Mutating a nanobody against a DUF3870 domain-containing protein

The target was a DUF3870 domain-containing protein from Eubacteriales, with this sequence: MGYLEKNDYVLVSGFAQTPKGTPLNEMYKHIGVQLLVDRKSNRIIKSDFSVISSLTKEVLQDLVQGYCIDEPFGNLENKIKKHMSIPSLGAVLQAIKSAIDRYKDTFKVL

The starting nanobody, numbered sequentially along its chain, was: QVQLVESGGGLVQPGRSLRLSCAASGYTVSSYANAWYRQAPGKQRELVASINALGSTYYADSVKGRFTISRDNGKNTVYLQMNSLKPEDTAVYYCNVFRGNYWGQGTQVTVSS

All structures and binding outcomes here are computed predictions, with no affinity measurements behind them.

The first mutant changed N to H at position 52, in the nanobody's CDR2. N52 hydrogen-bonded to the backbone of target T106 and packed against that residue. Compared with the starting design, which served as the reference, the mutant was predicted to bind more weakly. It had no reliable docked structure, but a bulkier ring plausibly could not reproduce the hydrogen-bond geometry of the small amide.

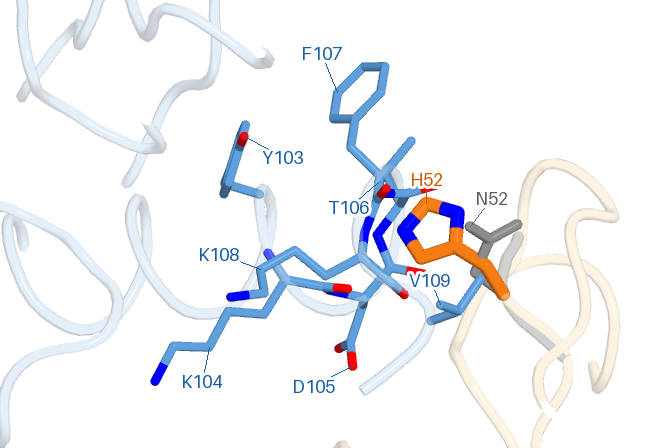
N to H at position 52, overlaid on the reference pose near target Y103 to V109, with the old side chain gray, the new one orange and target residues blue. Here and below, any dashes link polar atoms that lie close in one sampled model; the discussion ignores those that don't recur across predictions.

Next came Y to F at position 58, where the CDR2 tyrosine lay against the target's V109 and L110. This mutant was less likely to bind, by the model, and could not be placed with confidence. Only a hydroxyl had been removed, and the tyrosine's contacts did not explain why that mattered.

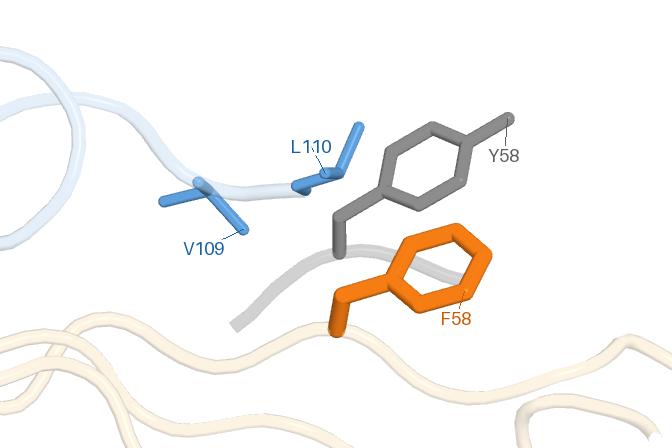
Y to F at position 58, with target V109 and L110.

In the same loop, S to H at position 56 replaced a serine that only grazed target V109. The mutation was expected to reduce affinity, and the binding geometry became uncertain. With so little contact to lose, the cost may have come from accommodating a larger side chain.

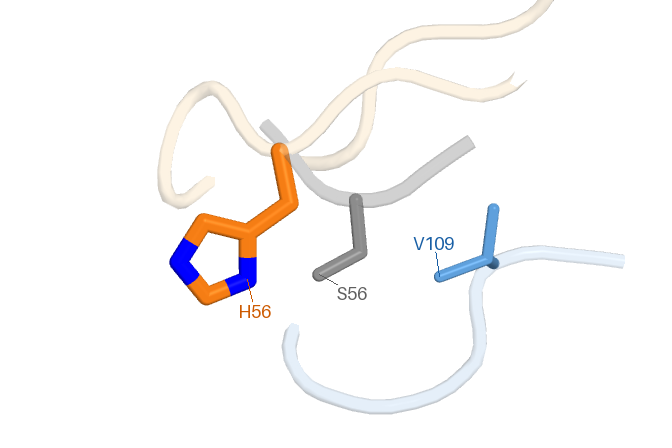
S to H at position 56, with target V109.

The mutation L to F at position 54 altered a CDR2 leucine that rested on target T106 and F107. It was predicted to be damaging, and no dependable pose emerged. Phenylalanine is also hydrophobic, so its size or flat shape was the more likely problem.

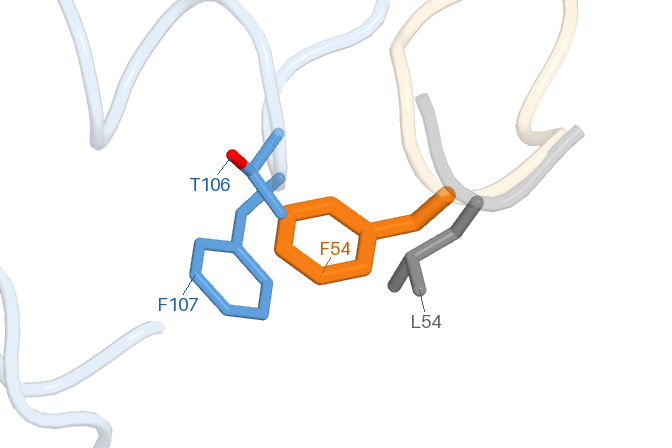
L to F at position 54, overlaid on the reference pose beside target T106 and F107.

In CDR3, F to W at position 98 replaced a residue that made no consistent contact with the target. The modelled interface improved greatly. W98 packed against target V109 and L110, suggesting that the larger indole reached nonpolar surface that phenylalanine could not hold. Its nanobody neighbour R99 traded packing on target K104 for packing on D101, and came close to the like-charged target R102. This mutant became the reference.

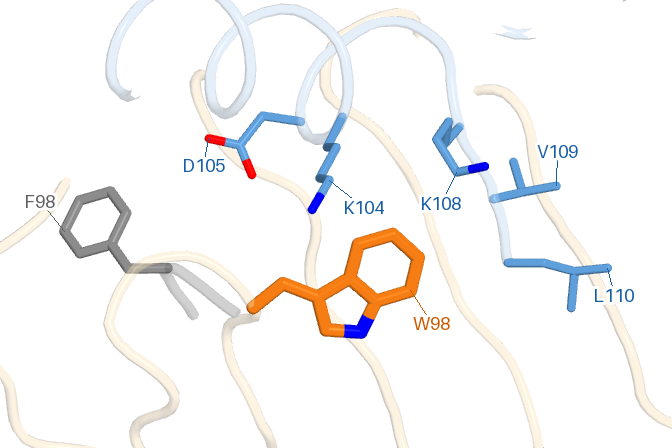
F to W at position 98, with target K104, D105, K108, V109 and L110.

On that background came A to G at position 33, in CDR1, where the alanine packed against target D105. The mutant was predicted to bind more tightly. G33 itself only brushed target K104 and D105, but the nanobody's framework residue L47 now met target L110, and W98 gained contact with target K104. Nanobody R99 no longer sat close to target R102, although the backbone hydrogen bond from nanobody S31 to R102 was also lost. Removing the methyl group may have let the two surfaces settle into a better fit. The reference now carried G33 and W98.

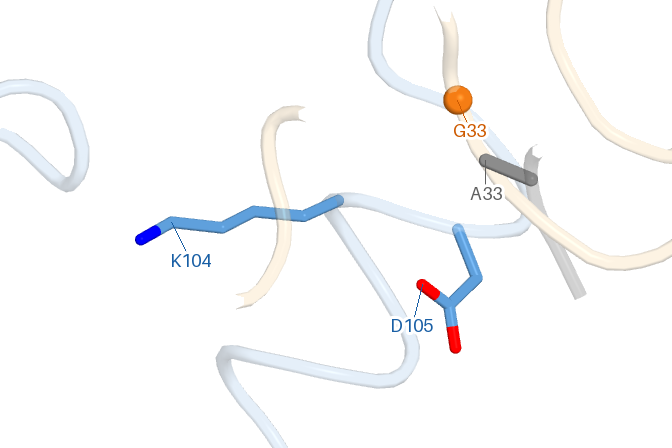
A to G at position 33, with target K104 and D105.

The next mutant had A to Y at position 53. This CDR2 alanine made a main-chain hydrogen bond to the backbone of target D105. Affinity was expected to fall sharply, and the model found no convincing arrangement of the complex. Where two backbones approach so closely, there was probably no room for a tyrosine ring.

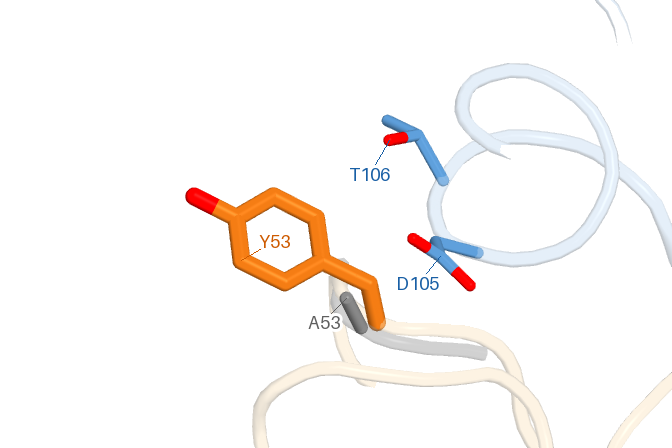
A to Y at position 53, overlaid on the reference pose beside target D105 and T106.

The mutation Y to F at position 58 was then made in the updated reference, where Y58 still lay against target V109 and L110. Predicted binding was weaker. This time the complex was well defined, and F58 kept both contacts, while nanobody W98 lost its packing on target K104. The ring was evidently enough for the local contacts. The hydroxyl may have helped position the nanobody, though no specific bond accounted for it.

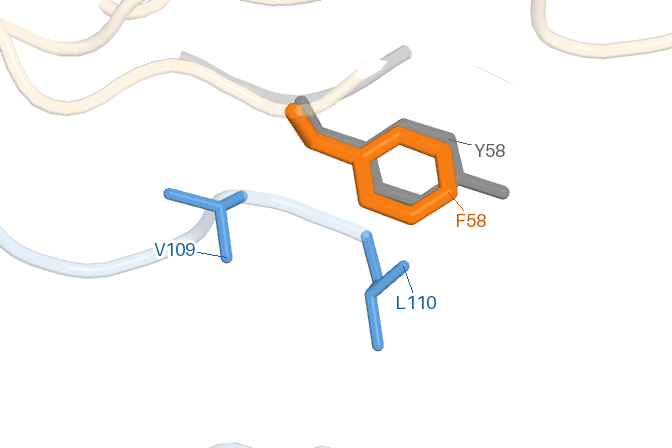
Y to F at position 58 in the nanobody carrying G33 and W98, with target V109 and L110.

With L to T at position 54, the leucine covering target T106 and F107 gave way to a shorter, more polar residue. The mutant was much less likely to bind, by the model, and its placement was unreliable. Threonine probably covered too little of this patch. Together with the phenylalanine result, this suggested a need for both the greasiness and the shape of leucine.

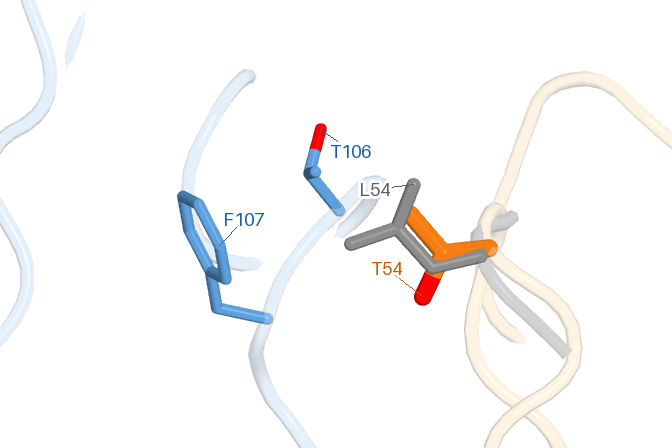
L to T at position 54, overlaid on the reference pose beside target T106 and F107.

Another mutant changed W to Y at position 98. In the reference, the tryptophan now packed against target K104, K108 and V109. The mutation was predicted to be severely damaging and left no trustworthy pose. Like the original phenylalanine, tyrosine has a single ring, which presumably could not span the valine and the two lysines as the indole did.

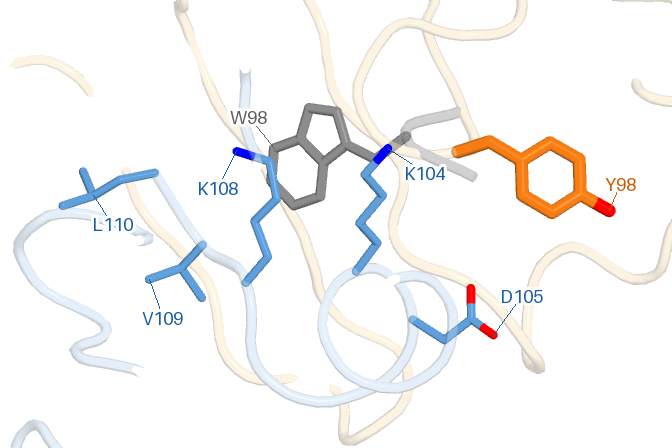
W to Y at position 98, overlaid on the reference pose near target K104, D105 and K108 to L110.

Back in CDR1, Y to R at position 32 replaced a tyrosine that leaned on target D105. This was predicted to be advantageous. R32 made only marginal contact with D105 and formed no salt bridge, so the contacts did not explain the gain. A positive charge near the aspartate may have helped through longer-range attraction. The mutant became the reference, with R32, G33 and W98.

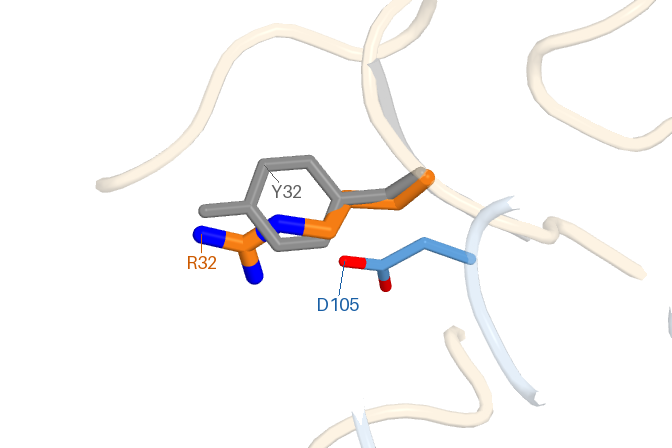
Y to R at position 32, with target D105.

The following mutant carried N to E at position 52. By now the asparagine hydrogen-bonded to the backbone of three target residues, T106, F107 and K108, and still packed against T106. Far weaker binding was predicted, with no well-defined complex. Glutamate is longer, negatively charged and normally unable to donate a hydrogen bond, all likely drawbacks next to the backbone carbonyls at the end of a helix.

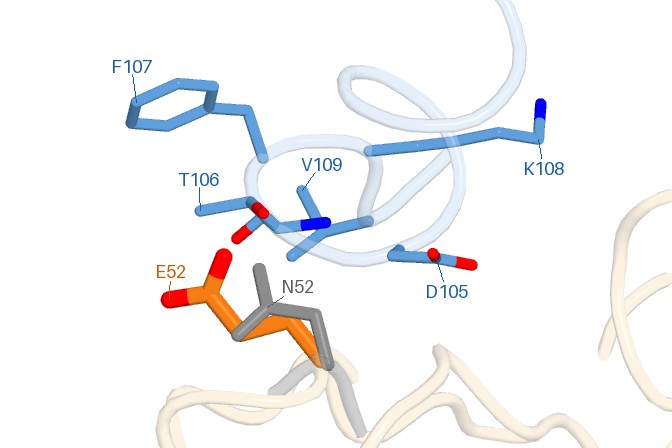
N to E at position 52, overlaid on the reference pose near target D105 to V109.

The same three backbone contacts were at stake in N to P at position 52. The modelled interface deteriorated badly, and the nanobody could not be docked reliably. Proline has no polar side-chain group and might also have distorted CDR2. With histidine and glutamate, it pointed to a site needing a short amide in just the right place.

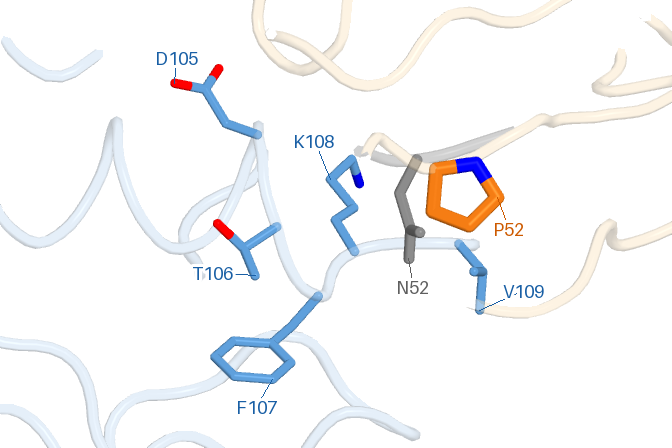
N to P at position 52, overlaid on the reference pose near target D105 to V109.

The mutation W to Y at position 98 was repeated with R32 present, again replacing the indole that lay on target K104, K108 and V109. It was expected to reduce affinity greatly. Here a pose was obtained, in which Y98 packed only against target L110. Nanobody S50 lost its hydrogen bond to the backbone of target V109, and Y58 lost its packing on the same residue. New contacts from nanobody R32 to target D105 and from R99 to target K104 did not compensate. The tryptophan thus seemed to help hold the target's tail against CDR2.

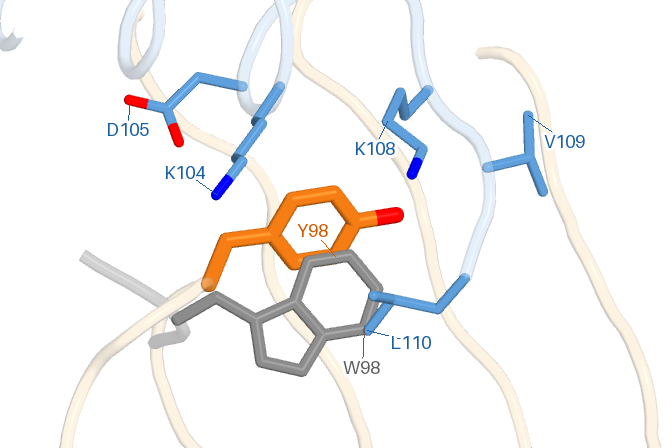
W to Y at position 98, with the reference nanobody overlaid on the mutant's pose near target K104, D105 and K108 to L110.

Then Y to L at position 58 put an aliphatic side chain in place of the ring lying on target V109 and L110. By the model, this mutant was far less likely to bind, and its orientation on the target was unresolved. The penalty was larger than for phenylalanine, suggesting that a broad aromatic face mattered here beyond simple hydrophobicity.

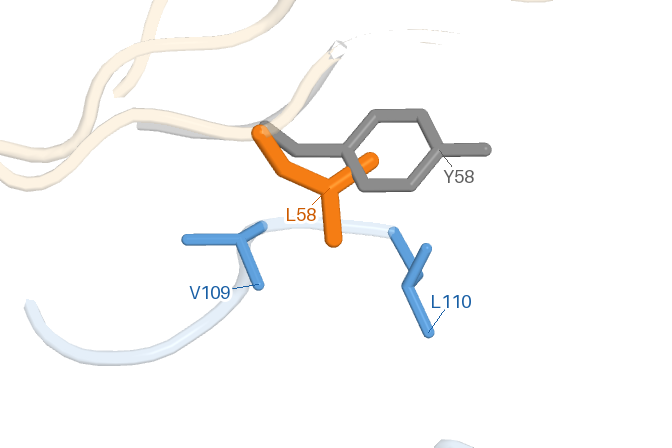
Y to L at position 58, overlaid on the reference pose beside target V109 and L110.

The mutation A to G at position 53 removed the methyl from the residue whose main chain bonded to that of target D105. The mutant was predicted to bind more weakly. G53 kept the bond, but nanobody N52 lost its hydrogen bond to the backbone of target K108. Added packing of N52 on target V109, and of nanobody R32 and R99 on target D105, did not offset this. Glycine may have loosened a loop that alanine held in shape without the bulk of tyrosine.

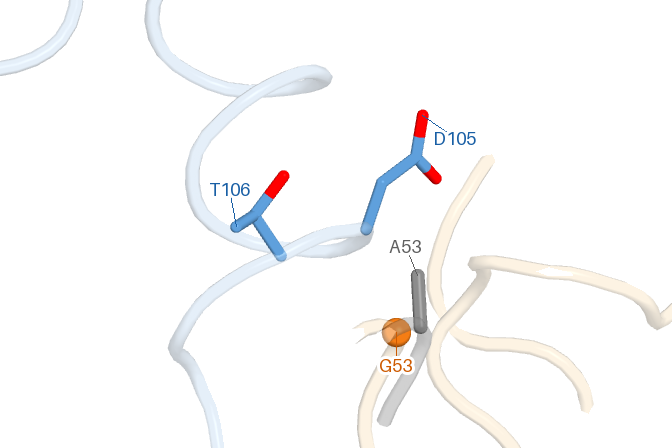
A to G at position 53, with target D105 and T106.

The best design overall combined F to W at position 98, A to G at position 33 and Y to R at position 32. It had a confidently modelled interface and was predicted to bind far more tightly than the starting nanobody. Its sequence was: QVQLVESGGGLVQPGRSLRLSCAASGYTVSSRGNAWYRQAPGKQRELVASINALGSTYYADSVKGRFTISRDNGKNTVYLQMNSLKPEDTAVYYCNVWRGNYWGQGTQVTVSS

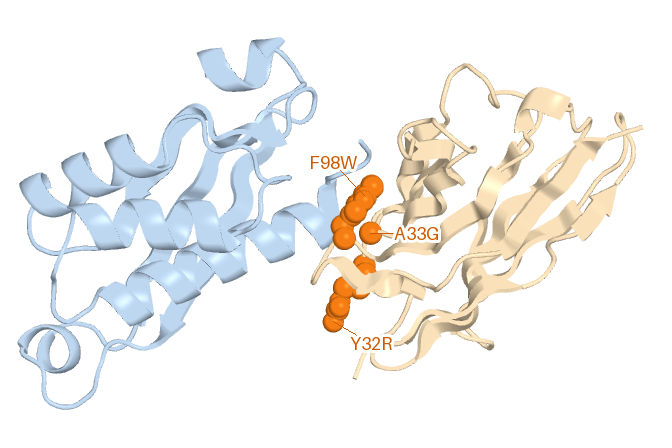
The whole final complex, with the target pale blue, the nanobody pale orange and the side chains that differ from the start as orange spheres.

Taken together, the predictions favored a nanobody that gripped the end of the target's last helix, from D101 to F107, and the tail from K108 to L110. Much of the recognition was of target backbone: nanobody N52 bonded to T106, F107 and K108, S50 to V109, and the main chain of A53 to D105. Among the residues tried, this called for asparagine at position 52 and alanine at 53. Around these bonds, the model preferred leucine at 54 against target T106 and F107, tyrosine at 58 against target V109 and L110, and above all tryptophan at 98 across target K104, K108 and V109. Nanobody L47 added packing on target L110, while R99 packed on target D101 and formed a salt bridge to D105, although neither was mutated. In CDR1, near target D105, glycine was favored at 33 and arginine at 32.

The predictions argued against extra bulk at nanobody positions 52, 53, 54 and 56, against a negative charge or proline at 52, and against glycine at 53. They also disfavored a short polar residue at 54, loss of the hydroxyl or ring at 58, and a single ring at 98.